# Side-chain changes in a minibinder against a DUF1851 protein

The target is a DUF1851 domain-containing protein from Stenotrophomonas.

Target sequence: MIDANTNHQMIPSTIHVQGLGELHIVGDRDTGWFAQGHLPAGDGTFFSIQMSEDGQLMAGVGFVMEQLSKLPVLQQYALDHLAAHFPVEASSGEGPLASEPEITFWELERWSMLFAEGRLPICYPYGVLVDFIGLTPVGYQDLSDAEEI

Starting binder: PPETFEELLERLKREYRRVFVFHDSDGEIKILATRLDSNGNLIAIIYTAEGEEELAFVLSPETAERRRRR

Backbone model:
Amino acid sequence: MIDANTNHQMIPSTIHVQGLGELHIVGDRDTGWFAQGHLPAGDGTFFSIQMSEDGQLMAGVGFVMEQLSKLPVLQQYALDHLAAHFPVEASSGEGPLASEPEITFWELERWSMLFAEGRLPICYPYGVLVDFIGLTPVGYQDLSDAEEI
Amino acid sequence: PPETFEELLERLKREYRRVFVFHDSDGEIKILATRLDSNGNLIAIIYTAEGEEELAFVLSPETAERRRRR
């Protein structure tokens, strides 16, 4: 008799999602699972979608596709949100306040852009994250004072 | 019974590769806990000081590698 305790629930390493293509499953049971892909256009913006414990995407595929199709506009909304909080930096330099976004969709219409680079000092060393509900930036996370313990 | 902040930090240090404390935009203490998966993706979870998972994000292996250089 095979002991089921040695083979816990298995998540496939990839899934095909109509409209998004082949996504790679990452994460683990403790941190949760994510389905990852790259946009086919441009330099291939990286995105991840949180998965439920039963292996379903927690954001609707239609919602994800819509946000990704509007990504340049939504990125500008995120930059405008940051500019409102950092007016000196916004008015004093060349290049974007933040750039090279990586996208994470959580549940429902909650998602985020993490900007790995930019003119804002708070982009370093860990990036600056802008949170969205739907089309609207609702906040940001300043990770620059993070202190390893 | 809820764990203390110090107990939470010790638990997260056992569960994650790297654990950081920071202040959010409202000045509240938050915890950033990170690990790498087998493919080199950085899995990052932000916790409240009470231990509630607030949000998660994933960084590509390319971006995670650049941050290790910094």
């Amino acid at each position: 008799m095979i002991d089921a305790n040695t083979n816990h629930q298995m998540i496939p390493s990839t899934i095909h999602v109509q409209g998004l293509g082949e996504l790679h499953i990452v994460g683990d049971r403790d941190t949760g699972w994510f389905a990852q892909g790259h946009l086919p256009a441009g330099d291939g913006t990286f995105f991840s979608i949180q998965m439920s414990e039963d292996g379903q995407l927690m954001a609707g595929v239609g919602f994800v596709m819509e946000q990704l199709s509007k990504l340049p506009v939504l990125q500008q909304y995120a930059l405008d949100h940051l500019a409102a909080h950092f007016p000196v930096e916004a008015s004093s330099g060349e290049g974007p306040l933040a750039s090279e976004p990586e996208i994470t969709f959580w549940e429902l219409e909650r998602w985020s852009m993490l900007f790995a680079e930019g003119r804002l000092p708070i982009c370093y060393p860990y990036g600056v994250l802008v949170d969205f509900i739907g089309l609207t930036p609702v906040g940001y996370q300043d990770l620059s004072d993070a202190e390893e313990i | 019974p809820p764990e203390t902040f110090e107990e939470l930090l010790e638990r997260l240090k056992r569960e994650y590769r790297r654990v950081f404390v920071f202040h959010d935009s409202d000045g509240e203490i938050k915890i950033l806990a990170t690990r790498l998966d087998s493919n080199g993706n950085l899995i990052a979870i932000i916790y409240t000081a009470e231990g509630e998972e607030e949000l998660a994000f994933v960084l590509s292996p390319e971006t995670a590698e650049r941050r290790r250089r910094r």

All structures and outcomes here are computed predictions, not experimental measurements.

## Step 1: Valine in place of Ile43

The binder's Ile43, on its third strand, rests against target Gly27, Thr31 and Phe34. With valine, predicted binding is reduced, and the starting binder remains the working design. Valine keeps only Phe34, so it is probably too short to span this patch.

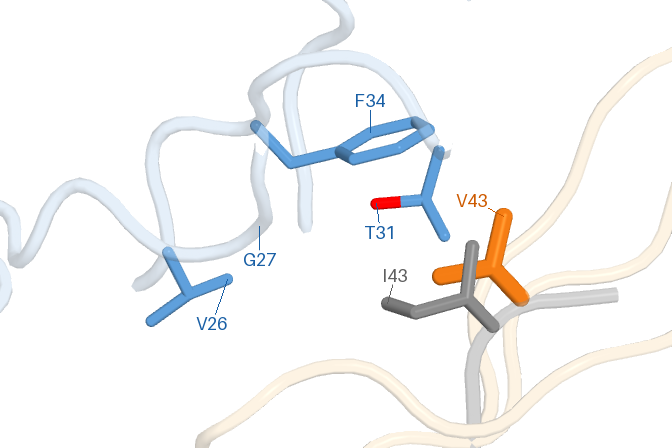
Valine (orange) in place of Ile43 (gray), with target Gly27, Thr31 and Phe34 (blue). Here and below, any dashes link polar atoms that lie close in one sampled model; the description keeps to bonds found in a majority of the models.

## Step 2: Tyrosine, tryptophan and serine in place of Arg18, Phe22 and Val58

Binder Arg18 forms a salt bridge with target Glu148, Phe22 lies against target Leu143, Asp145 and Ala146, and Val58 meets target Phe34, Phe46 and Ser48. Predicted binding is greatly reduced, and the changes are dropped. Tryptophan keeps the old contacts, but tyrosine loses the salt bridge, and serine trades nonpolar packing for hydrogen bonds to target Gln36 and Ser48. Either loss could be responsible.

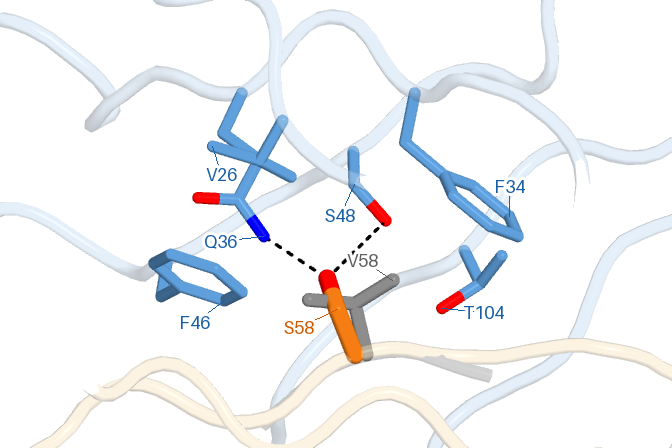
Serine in place of Val58, with target Phe34, Gln36, Phe46 and Ser48.

## Step 3: Lysine and valine in place of Ile43 and Arg70

Binder Ile43 covers the patch around target Thr31, while the terminal Arg70 touches target Tyr124. The pair leaves predicted binding essentially unchanged and is not kept. Valine shifts to target Pro125. Lysine reaches both Thr31 and Phe34, suggesting that its long aliphatic stem can stand in for isoleucine.

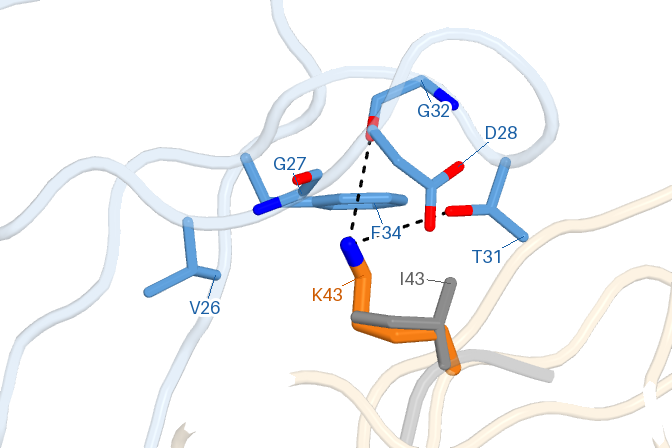
Lysine in place of Ile43, with target Thr31 and Phe34.

## Step 4: Aspartate and phenylalanine in place of Asn41 and Leu59

Binder Asn41 hydrogen-bonds to target Gln36, and Leu59, in a loop, touches target Leu114. Predicted binding is reduced, so neither change stays. Phenylalanine still meets Leu114, but aspartate loses the hydrogen bond, and binder Val58 loses its contacts with target Phe46 and Thr104. The fourth strand may be less well seated.

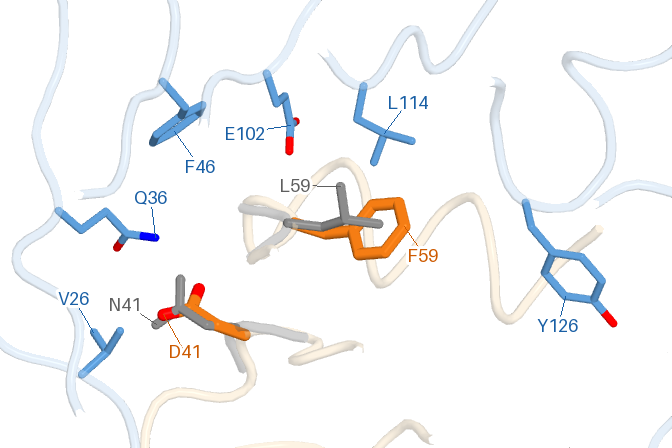
Aspartate and phenylalanine in place of Asn41 and Leu59, with target Gln36, Phe46 and Leu114.

## Step 5: Asparagine and tryptophan in place of Leu59 and Arg67

Binder Leu59 contacts target Leu114. Arg67, on the binder's second helix, lies against target Ala116 and Tyr126 and hydrogen-bonds to the backbone of Pro125 and Tyr126. Predicted binding is improved, and this becomes the working design.

Asparagine hydrogen-bonds to target Glu102, tryptophan keeps both the packing and the bond at Tyr126, and binder Arg70 engages Pro125. A broad indole ring plausibly suits this tyrosine-bearing loop, though either change could account for the gain.

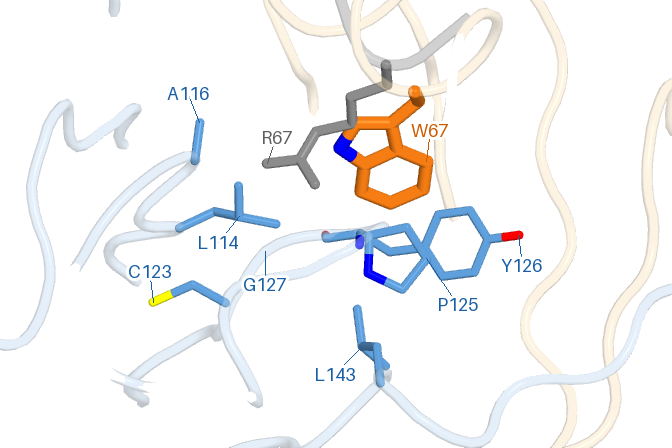
Tryptophan in place of Arg67, with target Ala116, Pro125 and Tyr126.

## Step 6: Phenylalanine in place of Ile45

On the binder's third strand, Ile45 only grazes target Thr31. Predicted binding is about the same with phenylalanine, so isoleucine stays. The ring reaches target Thr31 and Phe34, but the added contact brings no evident benefit.

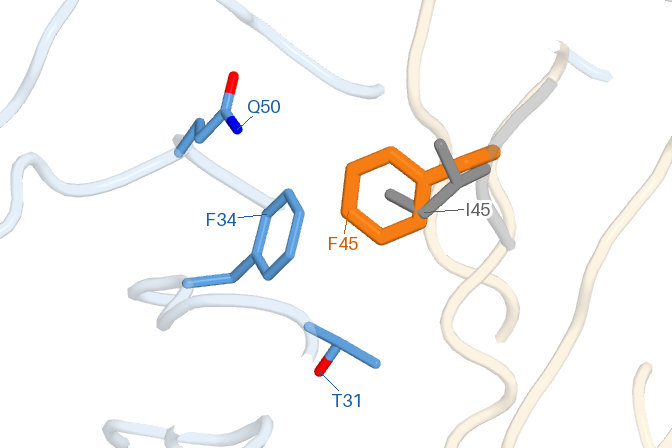
Phenylalanine in place of Ile45, with target Thr31 and Phe34.

## Step 7: Glycine and leucine in place of Ala56 and Val58

Both residues lie on the binder's fourth strand and touch target Phe34, with Ala56 also meeting target Trp106. Predicted binding is practically unchanged, and the working design stands. Leucine extends to target Val26 and Gln36, while glycine gives up packing and binder Asn41 loses its hydrogen bond. Gains and losses may cancel.

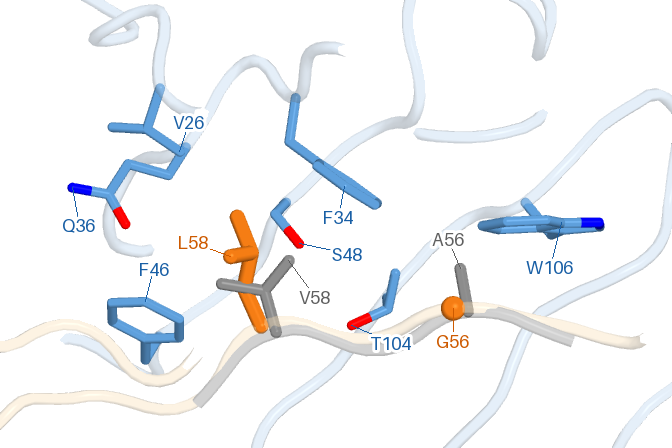
Glycine and leucine in place of Ala56 and Val58, with target Val26, Phe34, Gln36 and Trp106.

## Step 8: Phenylalanine, proline and leucine in place of Ile45, Val58 and Arg68

Binder Ile45 skims target Thr31, and Arg68 has no lasting partner. Val58 meets target Phe34, Phe46 and Ser48, its backbone bonding to Thr104. Together the changes improve predicted binding, and all are carried forward.

Phenylalanine touches Thr31, proline sits against target Val26, Phe34 and Ser48 without the backbone bond, and leucine stays off the interface. Binder Ser25 and Ser38 gain backbone hydrogen bonds to target Tyr140 and Asp28. Since phenylalanine alone made little difference, proline's rigid ring may help seat the binder, but its share is not isolated.

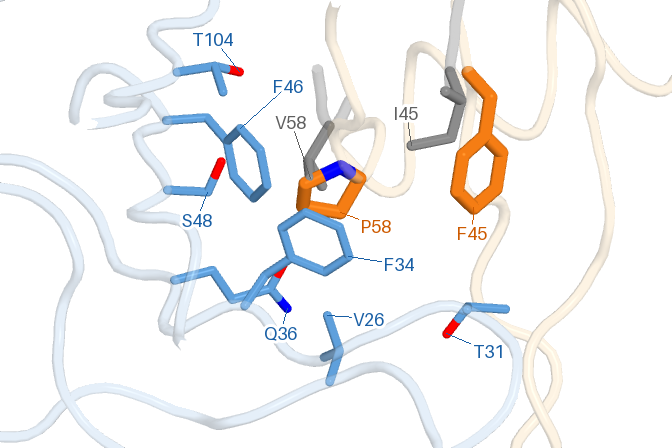
Phenylalanine and proline in place of Ile45 and Val58, with target Val26, Thr31, Phe34 and Ser48.

## Step 9: Histidine in place of Phe22, prolines in place of Leu55 and Ala56

Binder Phe22 lies along the target's stretch from Gln141 to Ala146, Leu55 meets target Trp106 and Leu129, and Ala56 touches target Phe34. Predicted binding is sharply reduced, and the set is discarded. The binder docks differently, with none of the new residues in steady contact. Proline lacks an amide hydrogen, so an adjacent pair probably disrupts the fourth strand.

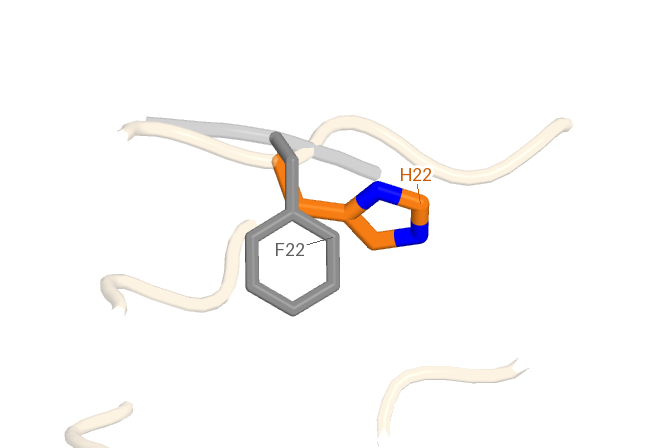
Histidine in place of Phe22, with the old binder laid onto the new pose.

## Step 10: Valines in place of Lys30 and Ile43

Lys30, on the binder's second strand, brushes target Gln141, while Ile43 contacts target Thr31 and Phe34. Here predicted binding is greatly reduced, and neither valine is kept. The binder cannot be placed reliably, so contacts offer no explanation, although valine at 43 was already unfavorable alone.

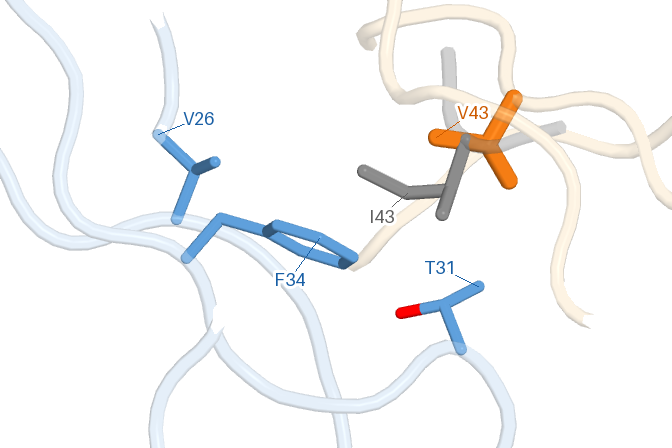
Valine in place of Ile43, with target Val26, Thr31 and Phe34.

## Step 11: Tyrosine, glycine and arginine in place of Asn41, Thr63 and Trp67

Binder Asn41 now touches target Val26, Thr63 hydrogen-bonds to target Glu102, and Trp67 lies against target Tyr126 and Leu143. The combination strongly reduces predicted binding and is set aside. Tyrosine adds contact with target Gln36, but glycine loses the Glu102 bond, and arginine keeps Tyr126 without Leu143. Glycine may also loosen the second helix.

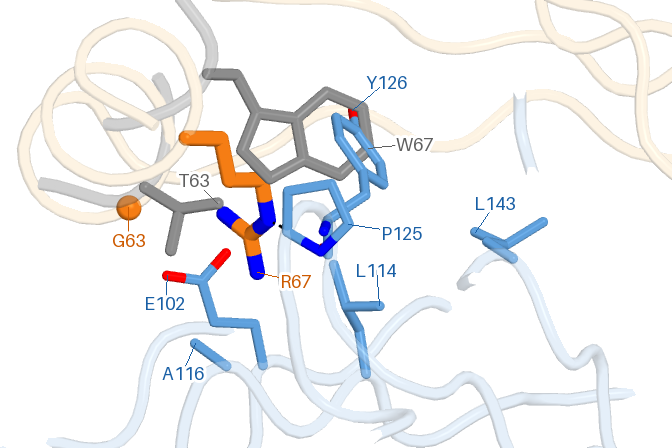
Glycine and arginine in place of Thr63 and Trp67, with target Glu102, Tyr126 and Leu143.

## Step 12: Tyrosine, glutamate and proline in place of Phe22, Ser38 and Leu55

Binder Phe22 sits by target Leu143, the Ser38 backbone bonds to target Asp28, and Leu55 covers target Trp106 and Leu129. Predicted binding is much reduced, so the working design stands. Tyrosine hydrogen-bonds to target Gln141, but glutamate loses Asp28 and proline scarcely reaches Trp106. Charge repulsion and a distorted strand are both plausible causes.

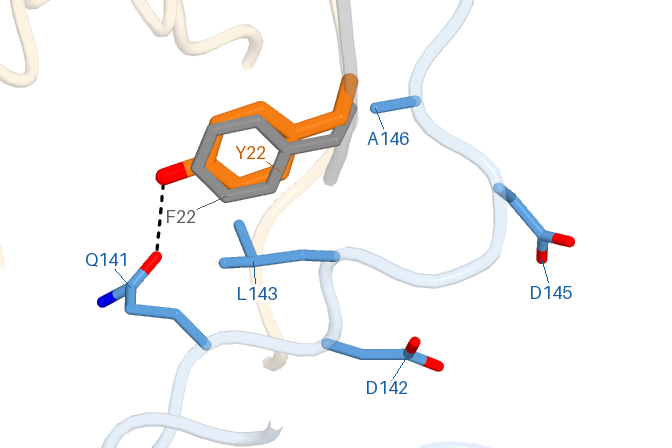
Tyrosine in place of Phe22, with target Gln141, Leu143 and Ala146.

## Step 13: Methionine, threonine and lysine in place of Phe20, Ser25 and Glu54

Phe20, on the binder's first strand, contacts target Tyr126 and Ala146 through Glu148. Binder Ser25 hydrogen-bonds to the backbone of target Tyr140, and Glu54 grazes target Trp106. Predicted binding is greatly reduced, and nothing is retained. Methionine keeps the same neighbors, threonine loses the hydrogen bonds, and lysine finds no steady partner. Threonine's branch may hinder the loop's backbone pairing, though the other changes could contribute.

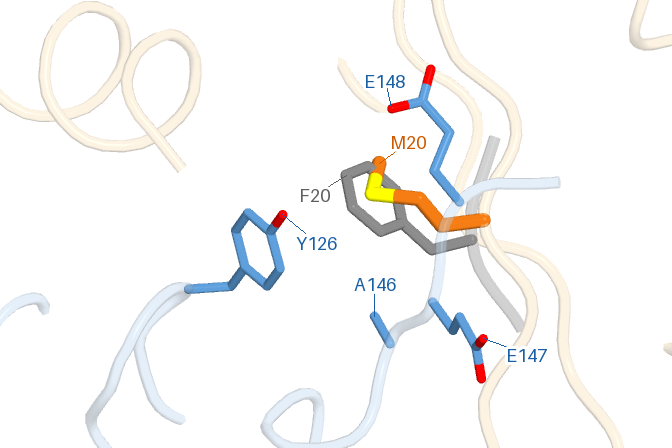
Methionine in place of Phe20, with target Tyr126, Ala146, Glu147 and Glu148.

## Step 14: Proline in place of Ala56

Binder Ala56 rests on target Phe34. This change alone sharply reduces predicted binding, and alanine stays. Proline still touches Phe34, but binder Phe22, Arg35 and Ile43 lose contact with target Gln141, Thr31 and Phe34, respectively. Such scattered losses suggest a backbone distortion spreading across the sheet.

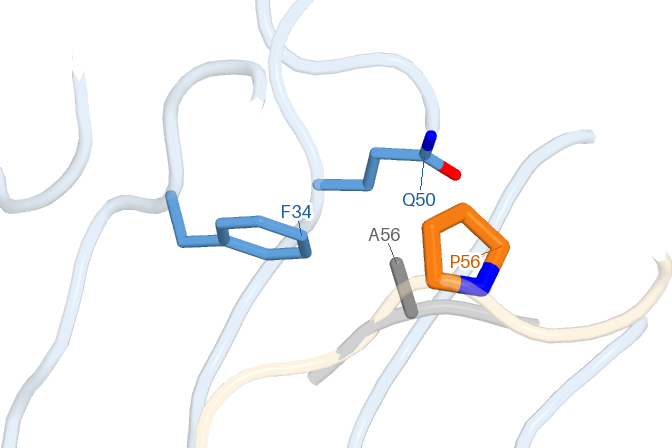
Proline in place of Ala56, with target Phe34 and Gln50.

## Step 15: Phenylalanine in place of Asp37

Asp37, on the binder's second strand, hydrogen-bonds to the backbone of target Gly27. With phenylalanine, predicted binding is greatly reduced, and the change is dropped. The ring touches target Gly27 and Thr31 but cannot make that bond, and binder Ser25 loses its bonds to target Tyr140. This target loop seems to need a polar partner.

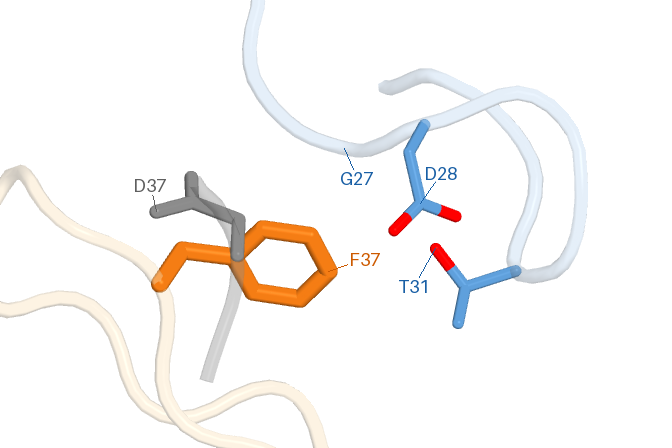
Phenylalanine in place of Asp37, with target Gly27, Asp28 and Thr31 and the old binder laid onto the new pose.

## Step 16: Tryptophan, lysine and glutamine in place of Lys13, Phe20 and Asp37

Lys13, on the binder's first helix, touches target Ile149. Binder Phe20 spans target Tyr126 and the target's tail, while Asp37 bonds to target Gly27. Predicted binding is severely reduced, and the set is rejected. No dependable placement emerges to explain this, though a charge replacing the well-packed Phe20 ring is a reasonable suspect.

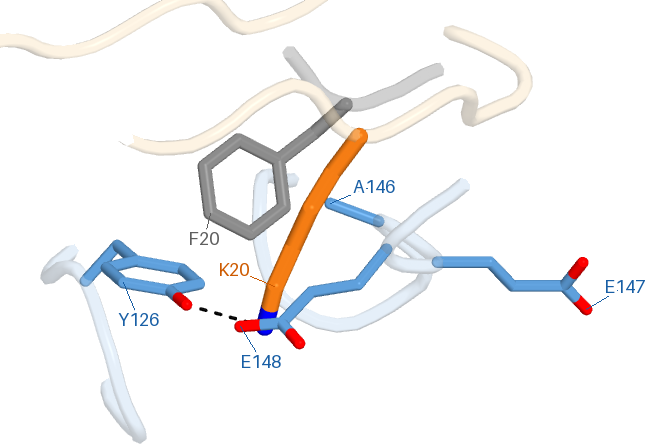
Lysine in place of Phe20, with target Tyr126, Ala146, Glu147 and Glu148.

## Step 17: Leucine in place of Asn59

Binder Asn59 now makes only glancing contact with target Phe46, Glu102 and Leu114. Predicted binding is improved with leucine, which joins the working design. Leucine itself touches little, but binder Ala56 gains a backbone hydrogen bond to target Trp106, Phe57 reaches target Leu129, and Pro58 reaches target Gln36. The benefit probably comes indirectly, through a better-seated fourth strand.

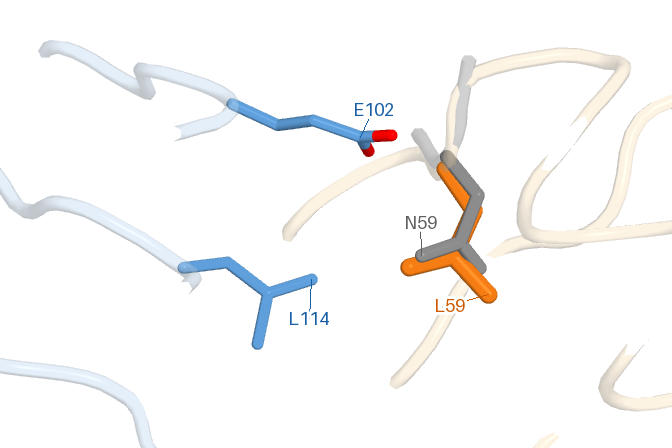
Leucine in place of Asn59, with target Glu102 and Leu114.

## Step 18: Valine, asparagine and arginine in place of Pro58, Ser60 and Trp67

Binder Pro58 meets target Val26, Phe34, Gln36 and Ser48. Ser60 touches target Phe46 and bonds to Glu102, and Trp67 rests on target Tyr126. Predicted binding is greatly reduced, so none of the changes is kept. Valine loses Gln36 and Ser48, and asparagine loses Phe46 and the side-chain hydrogen bond. Arginine's new salt bridge to Glu102 apparently does not compensate.

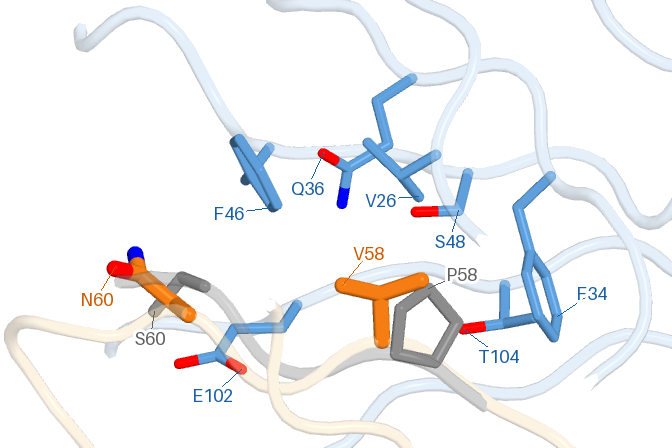
Valine and asparagine in place of Pro58 and Ser60, with target Gln36, Phe46, Ser48 and Glu102.

## What this target wants from a binder

The best design comes from step 17. It differs from the start by Phe45, Pro58, Trp67 and Leu68, and its predicted binding is greatly improved.

Final binder: PPETFEELLERLKREYRRVFVFHDSDGEIKILATRLDSNGNLIAFIYTAEGEEELAFPLSPETAERWLRR

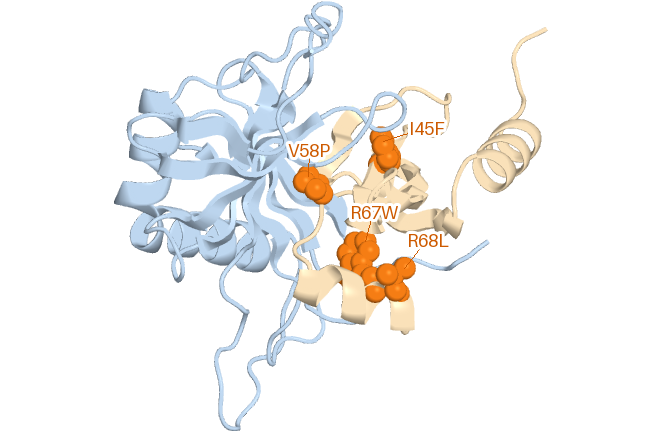
The final complex, with the target pale blue, the binder pale orange and side chains that differ from the start as orange spheres.

The predictions favor a first strand that pairs with the target's C-terminal backbone, presenting aromatic rings at binder positions 20 and 22 and arginine at 18 opposite target Glu148. Position 43 appears to need the length to reach target Thr31. The fourth strand is best served by nonpolar residues facing target Phe34, Trp106 and Leu129, ending in proline at 58 and followed by leucine at 59. Tryptophan at 67 suits target Tyr126, although it and Pro58 were introduced only alongside other changes.

Short polar side chains supply the favored hydrogen bonds: binder Ser25 to target Tyr140, Asp37 to target Gly27, and Ser60 and Thr63 to target Glu102. The predictions argue most directly against proline at 56, phenylalanine at 37 and, less strongly, valine at 43. Combined changes also cast doubt on proline at 55, serine at 58, lysine at 20 and glycine at 63.